Client: The target is a heterokaryon incompatibility domain-containing protein from Fusarium.

Target sequence: MPSLNRYFYEPLSAQDAVRLIVLYPATDQEVPLTCSIIQHRLSTQALGYYAVSYAWGKHQFSATLEIKCDGTSSNSLRITPNVDVLLRCLRASDETRCWWIDAICLDQENDAEKAEQIPAMGRIFAQAQQVHIWLGPRTR

Starting binder: DDFDEEEEEIKERIIRLLIRMARDFGEFDDIGDFRILTINMRELKERFGDYAHEIFPNLIKLLKRIQ

This is the structural model for those sequences.
């Protein structure tokens, strides 16, 4: 694949805005991950989304997520192997879904934004249609 | 690395609490070695009231902070 330019986050448009991933489907799990990123205001509740609680794993950003932008252009976001596995598990075979995942939906290089968004995580989980909690191995 | 055993014990207690709270409305599944709990948040609020709807997201947030 040709090299893609790095993805840069658009600033959040409102105080109660969050980013959501529109995760595109694929029938073959080996197909590269692609999504769009949109902004959603929590106060409107007009758009349904699912949220995930999942451990990032080691902070080695060795995997890639393609972000579709205007028209035909795409940029890349580096992600951890755990997030790569997670997205492939969440990816549907024939439909798109909106997801909130902090590793992608928060601009990890923007400390001011993180300081505002992290306290809001309870609200983000509360207003999701579903929350998927990856609990770890069974204990008996 | 200090008290990794204590931290793991706290994590297990939070998971057990989440499972207990979600017993009647959550869906459990397995992907590889992971257990996945899926919670319908509208159903949680409708069946178990505003208190559960307020507390459950905070337990999820707490679990995420300790892994």
């Amino acid at each position: 694949m040709p090299s893609l330019n790095r993805y840069f986050y658009e600033p959040l448009s409102a105080q109660d805005a969050v980013r959501l991933i529109v995760l595109y489907p694929a029938t073959d799990q080996e197909v590269p991950l692609t999504c769009s990123i949109i902004q959603h205001r929590l106060s409107t509740q007009a758009l349904g989304y699912y949220a995930v609680s999942y451990a990032w794993g080691k902070h080695q950003f060795s995997a890639t997520l393609e972000i579709k932008c205007d028209g035909t252009s795409s940029n890349s976001l580096r992600i951890t192997p755990n997030v790569d596995v997670l997205l492939r598990c969440l990816r549907a075979s024939d439909e798109t879904r909106c997801w909130w995942i902090d590793a992608i939906c928060l601009d990890q290089e923007n400390d001011a934004e993180k300081a505002e968004q992290i306290p809001a995580m309870g609200r983000i989980f509360a207003q999701a249609q579903q929350v998927h909690i990856w609990l770890g191995p069974r204990t008996r | 690395d200090d008290f990794d055993e204590e931290e793991e014990e706290i994590k297990e207690r939070i998971i057990r609490l989440l499972i207990r709270m979600a017993r009647d409305f959550g869906e459990f599944d397995d992907i590889g070695d992971f257990r996945i709990l899926t919670i319908n948040m509208r159903e949680l609020k409708e069946r178990f009231g505003d208190y559960a709807h307020e507390i459950f997201p905070n337990l999820i947030k707490l679990l995420k902070r300790i892994q």

Consultant: All structures and binding effects here are computed estimates, untested by experiment.

Client: What happens with binder mutations D to W at position 33, L to F at 37 and I to V at 39?

Consultant: Computed binding goes down sharply. On the binder's second strand, 37 and 39 keep their backbone hydrogen bonds to target I133 and V131, but F37 loses leucine's packing against target L135. The aromatic ring may fit poorly, and a new backbone bond from loop residue W33 to target R138 apparently cannot compensate.

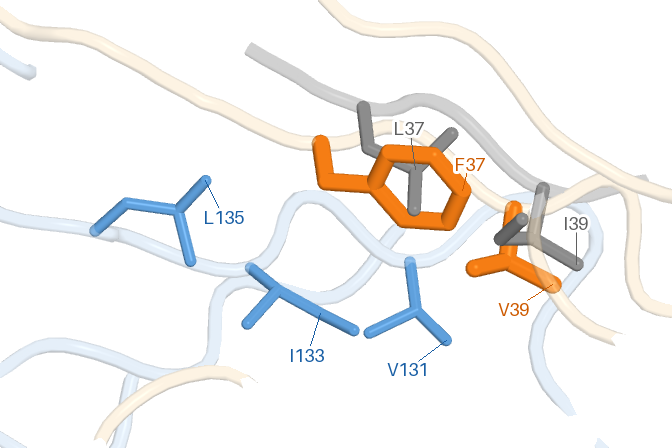
L to F at 37 and I to V at 39 beside target V131, I133 and L135, with old side chains gray, new ones orange and target residues blue. The close-ups each come from a single predicted structure, whose polar contacts are dashed; the text goes by what most predictions agree on, which may be fewer bonds.

Client: And F to D at position 34 with K to L at 61?

Consultant: Predicted binding is improved, making this the incumbent. In the third helix, lysine only grazed the target, whereas L61 packs against target M121 and F125, plausibly suiting that hydrophobic patch. On the strand, D34 retains target W134 but loses G136. Their contributions cannot be separated.

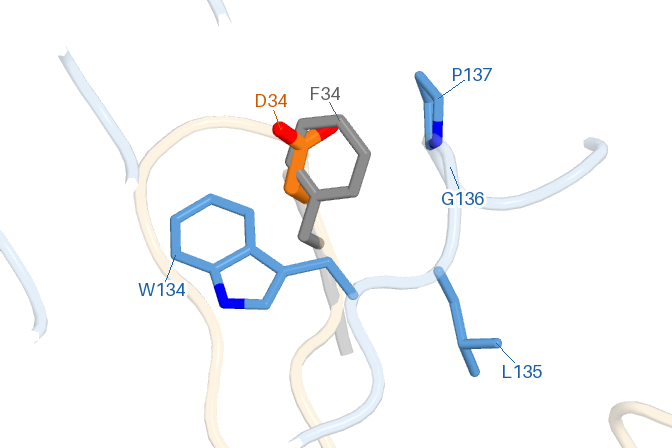
F to D at 34 near target W134, G136 and P137.

Client: What about E to D at position 8 and L to Y at 18?

Consultant: A predicted loss. Both sit in the first helix. Position 8 had little contact to lose, but L18 rested against target I133 and tyrosine does not, perhaps being too bulky.

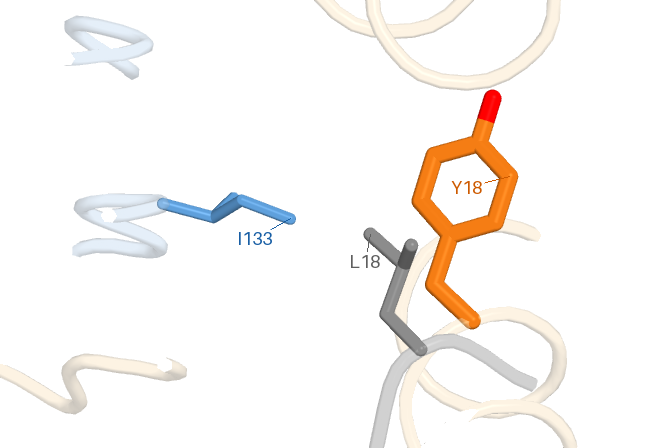
L to Y at 18 beside target I133.

Client: Next, D to E at position 33, E to K at 43 and H to P at 53?

Consultant: These are predicted to be tolerated, and the incumbent stays. Position 33 still only skims the target, and 43, in the second helix, has no lasting contact. In the third helix, proline loses histidine's hydrogen bond to target A126 but still packs there.

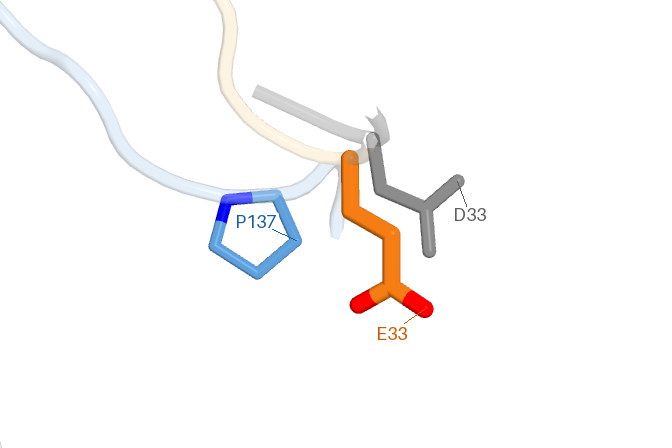
D to E at 33 near target P137.

Client: How about I to T at position 15 with R to G at 35?

Consultant: The pair is predicted to destabilize the complex strongly. Small, polar threonine in the first helix nearly loses isoleucine's contact with target L135. On the strand, G35 keeps its backbone bond to L135 but gives up arginine's packing on L135 and R138. Uncovering L135 from both positions may be costly.

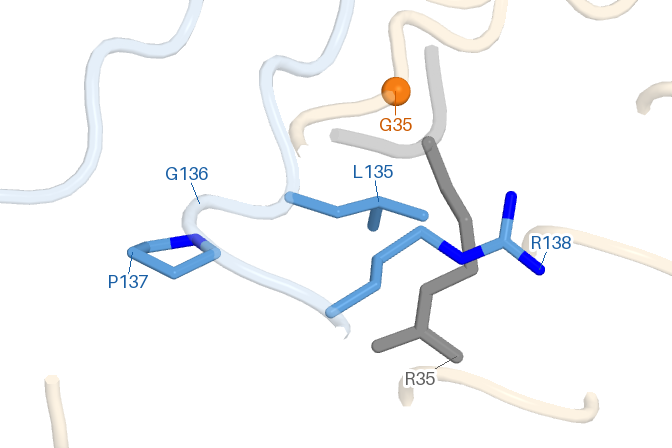
R to G at 35 beside target L135, G136 and R138.

Client: And E to R at position 7, I to V at 36 and F to I at 56?

Consultant: A predicted gain, and the new incumbent. Position 7 makes no lasting contact, strand residue V36 packs against target W134 as isoleucine did, and in the third helix I56 loses phenylalanine's contacts with target V131 and I133. The contacts do not explain the gain.

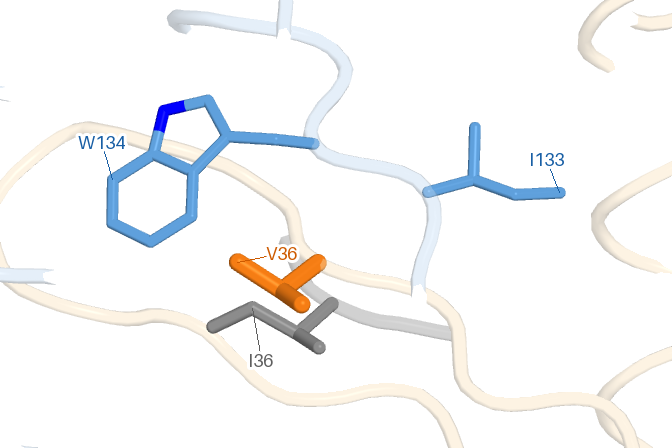
I to V at 36 beside target I133 and W134.

Client: What follows from L to D at position 37 and I to A at 39?

Consultant: Predicted binding is greatly reduced, and the binder's placement is too uncertain to describe new contacts. The original residues paired with the target strand at I133 and V131. Aspartate and alanine favor strands less, and a charge would probably suit target L135 poorly.

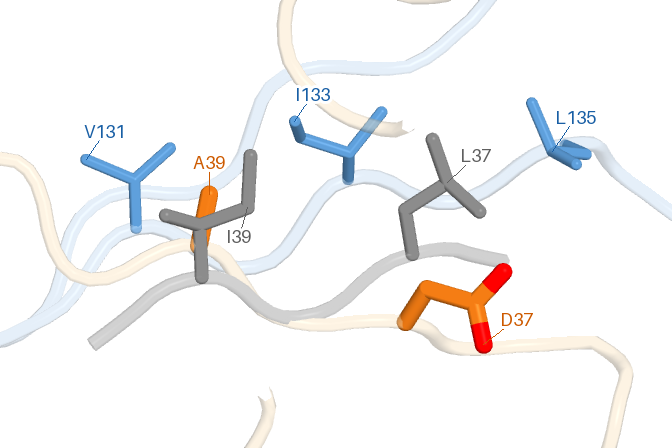
L to D at 37 and I to A at 39 near target V131, I133 and L135.

Client: And F to E at position 28 with Q to F at 67?

Consultant: Predicted binding is essentially unchanged, so neither is kept. Both positions were marginal contacts. Now E28, on the first strand, forms a salt bridge with target R138, and terminal F67 packs against target A55 and W56. Extra peripheral contacts need not add up to a benefit.

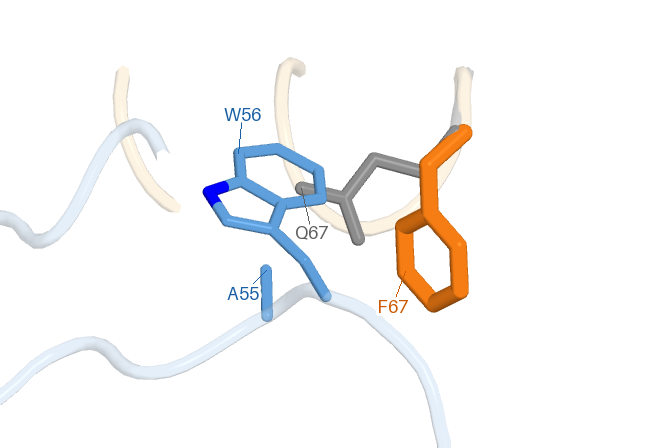
Q to F at 67 beside target A55 and W56.

Client: What of F to W at position 28, D to T at 33 and M to S at 41?

Consultant: Computed binding goes down. W28 reaches target L135, but binder I15 and R35 lose their packing there, while T33 stays marginal. In the second helix, serine trades methionine's packing on target Q129, Q130 and V131 for hydrogen bonds to the target backbone, possibly a poor substitute for nonpolar burial.

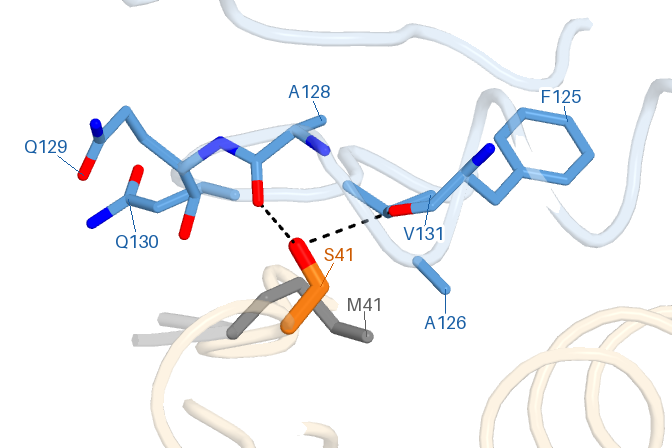
M to S at 41 near target F125, Q129 and V131.

Client: Then R to G at position 35, T to I at 38 and K to R at 45?

Consultant: This set is predicted to stabilize the complex and becomes the incumbent. In the second helix, where lysine had no lasting contact, R45 hydrogen-bonds to the backbone of target A126 and A128 and packs against Q127. Strand residue I38 offers target Q130 and H132 a more hydrophobic surface than threonine. G35 keeps its backbone bonds, and its presence here suggests T15, or the combination, caused the earlier loss.

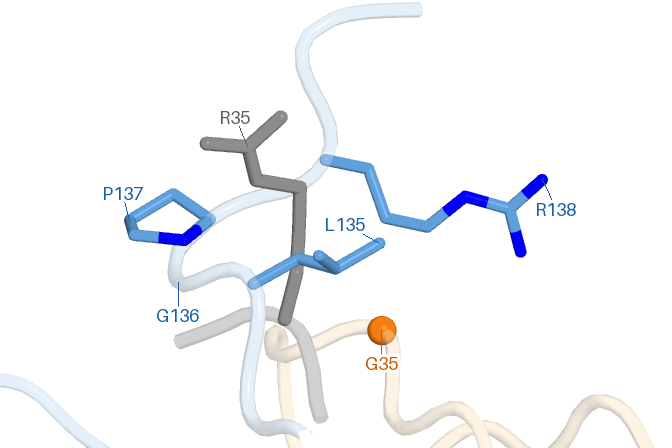
R to G at 35 alongside target L135, G136 and R138.

Client: How do H to P at position 53 and L to I at 62 fare?

Consultant: Predicted binding is reduced. Old and new side chains at 53 only brush target A126, and 62, also in the third helix, stays off the interface. Binder L61 loses target F125, hinting at a helix shift. Since P53 was tolerated earlier, I62 or the changed background may matter.

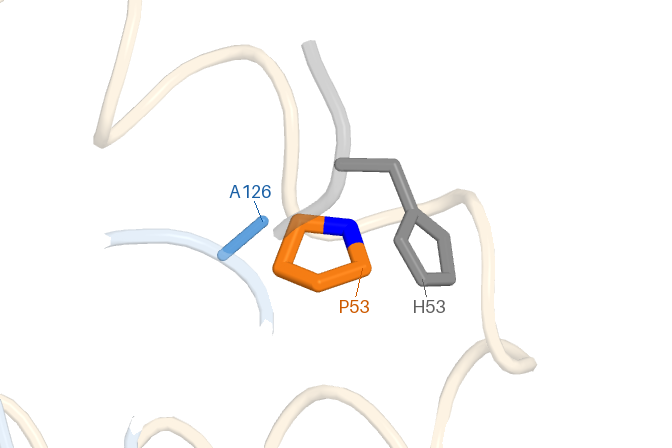
H to P at 53 near target A126, with the old binder laid onto the new pose.

Client: And A to L at position 22, D to P at 30 and P to M at 57?

Consultant: A large predicted loss. Proline on the first strand removes D30's salt bridge to target R138. In the third helix, M57 keeps target G122 and F125 but loses A126, suggesting compact proline fits better. Position 22 makes no lasting contact, though it could affect the fold.

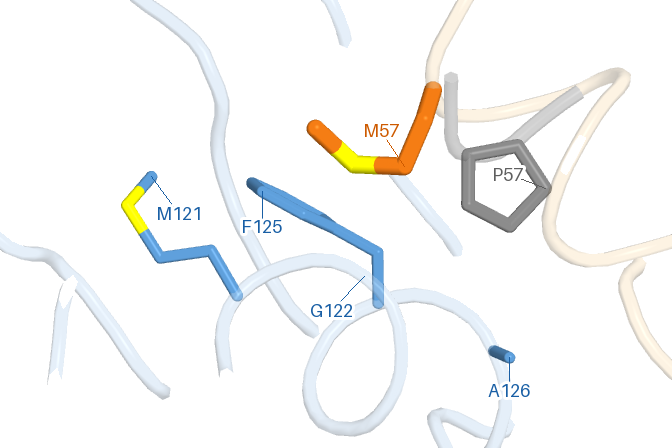
P to M at 57 beside target G122, F125 and A126.

Client: What about R to K at position 42 and L to N at 61?

Consultant: They are predicted to be very damaging. K42, in the second helix, preserves the backbone bond to target Q129. Polar N61 only grazes target M121 and F125, as the original lysine did, so losing leucine's packing is the likelier cause.

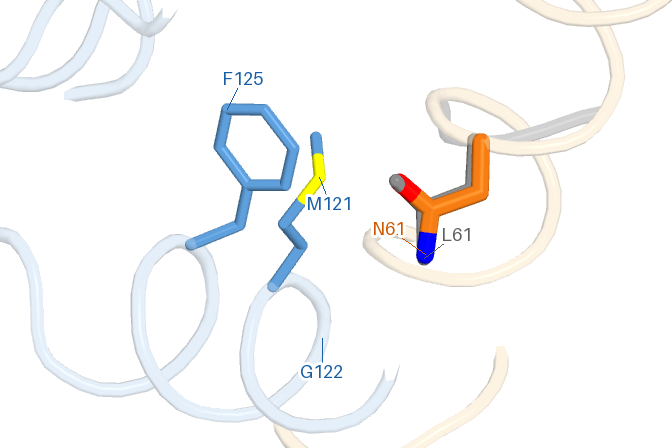
L to N at 61 beside target M121 and F125.

Client: Next, R to K at position 45 with H to R at 53?

Consultant: Computed binding falls. R53 gains a hydrogen bond to the backbone of target A126, but K45 loses all of arginine's contacts with target A126, Q127 and A128. Arginine's branched tip can bridge backbone oxygens, so charge alone seems insufficient at 45.

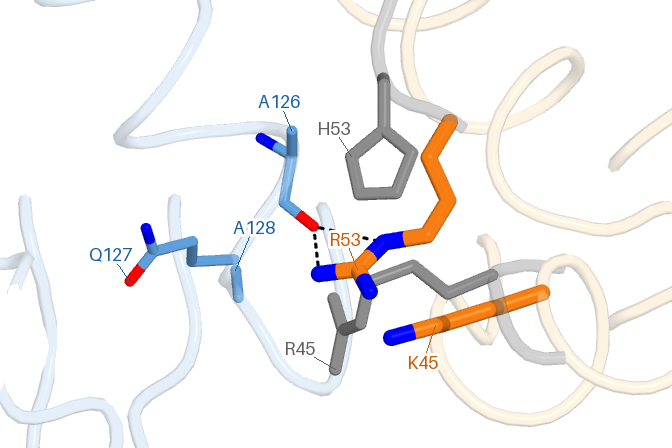
R to K at 45 and H to R at 53 near target A126, Q127 and A128.

Client: And V to W at position 36, M to L at 41 and K to S at 64?

Consultant: Predicted binding is heavily reduced. W36 reaches beyond target W134 to V52, Y54 and L86, but binder I31 and D34 lose W134, suggesting crowding. Of methionine's target contacts, L41 keeps only V131. In the third helix, S64 trades lysine's salt bridge with target D102 for a hydrogen bond to target S53.

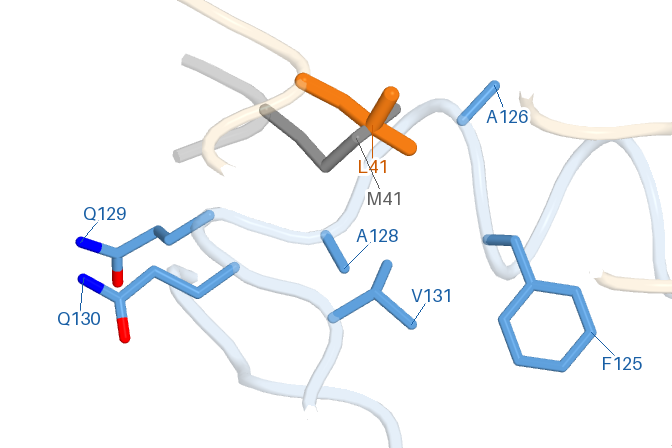
M to L at 41 near target A126, Q130 and V131.

Client: What happens with G to L at position 35, A to G at 52 and L to R at 63?

Consultant: Computed binding drops steeply, although L35 adds packing against target L135 and R138. G52 loses a faint contact with target A126 and may loosen the third helix. R63 bonds to the backbone of target W134, but puts a charge where leucine bordered nonpolar target I133 and L135, which may be costly.

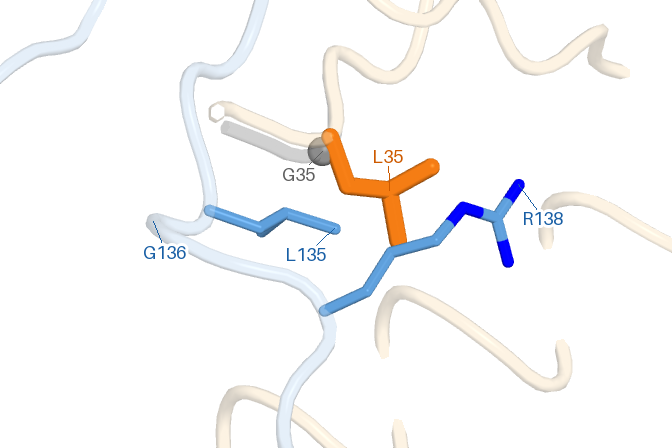
G to L at 35 beside target L135, G136 and R138.

Client: And L to Y at position 37, L to Y at 63 and K to V at 64?

Consultant: These are predicted to destabilize the complex greatly. Y37 loses its packing on target I133, which Y63 takes up. V64 packs against target S53 and F125 but cannot form the D102 salt bridge. Every replacement at 37 or 64 accompanies a large predicted loss, though none is isolated.

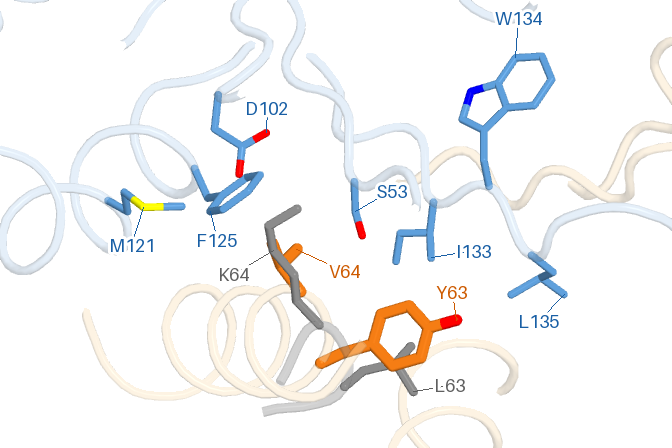
K to V at 64 and L to Y at 63 near target D102, F125 and I133.

Client: Which design comes out best?

Consultant: The incumbent from round ten, which combines the mutations of rounds two, six and ten. Its predicted binding is far better than the start's, with a confidently modeled interface.

Final binder: DDFDEEREEIKERIIRLLIRMARDFGEFDDIGDDGVLIINMRELRERFGDYAHEIIPNLILLLKRIQ

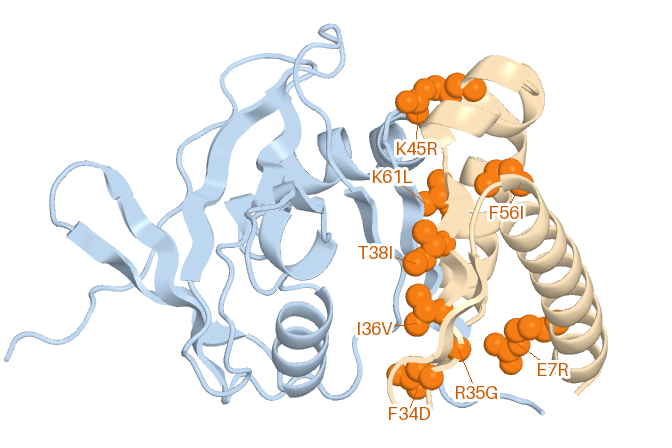
The final complex, with the target pale blue, the binder pale orange and side chains that differ from the start as orange spheres.

Client: So what does this target want?

Consultant: The predictions favor a binder strand whose backbone at 35, 37 and 39 pairs with target G136, L135, I133 and V131. Around it they favor aliphatic side chains: I15, L18 and L37 over target I133 and L135, I31 and V36 against W134, I38 by H132, and I60 and L61 on F125. Flexible M41 and compact P57 sit against target A126. Polar anchors come from D30 to target R138, K64 to target D102, and R45 to the target backbone at A126 and A128.

With the caveat that mutations always come in groups, the predictions disfavor aromatics at 18, 36 and 37, polar residues at 15, 37, 41 and 61, and removing those anchors.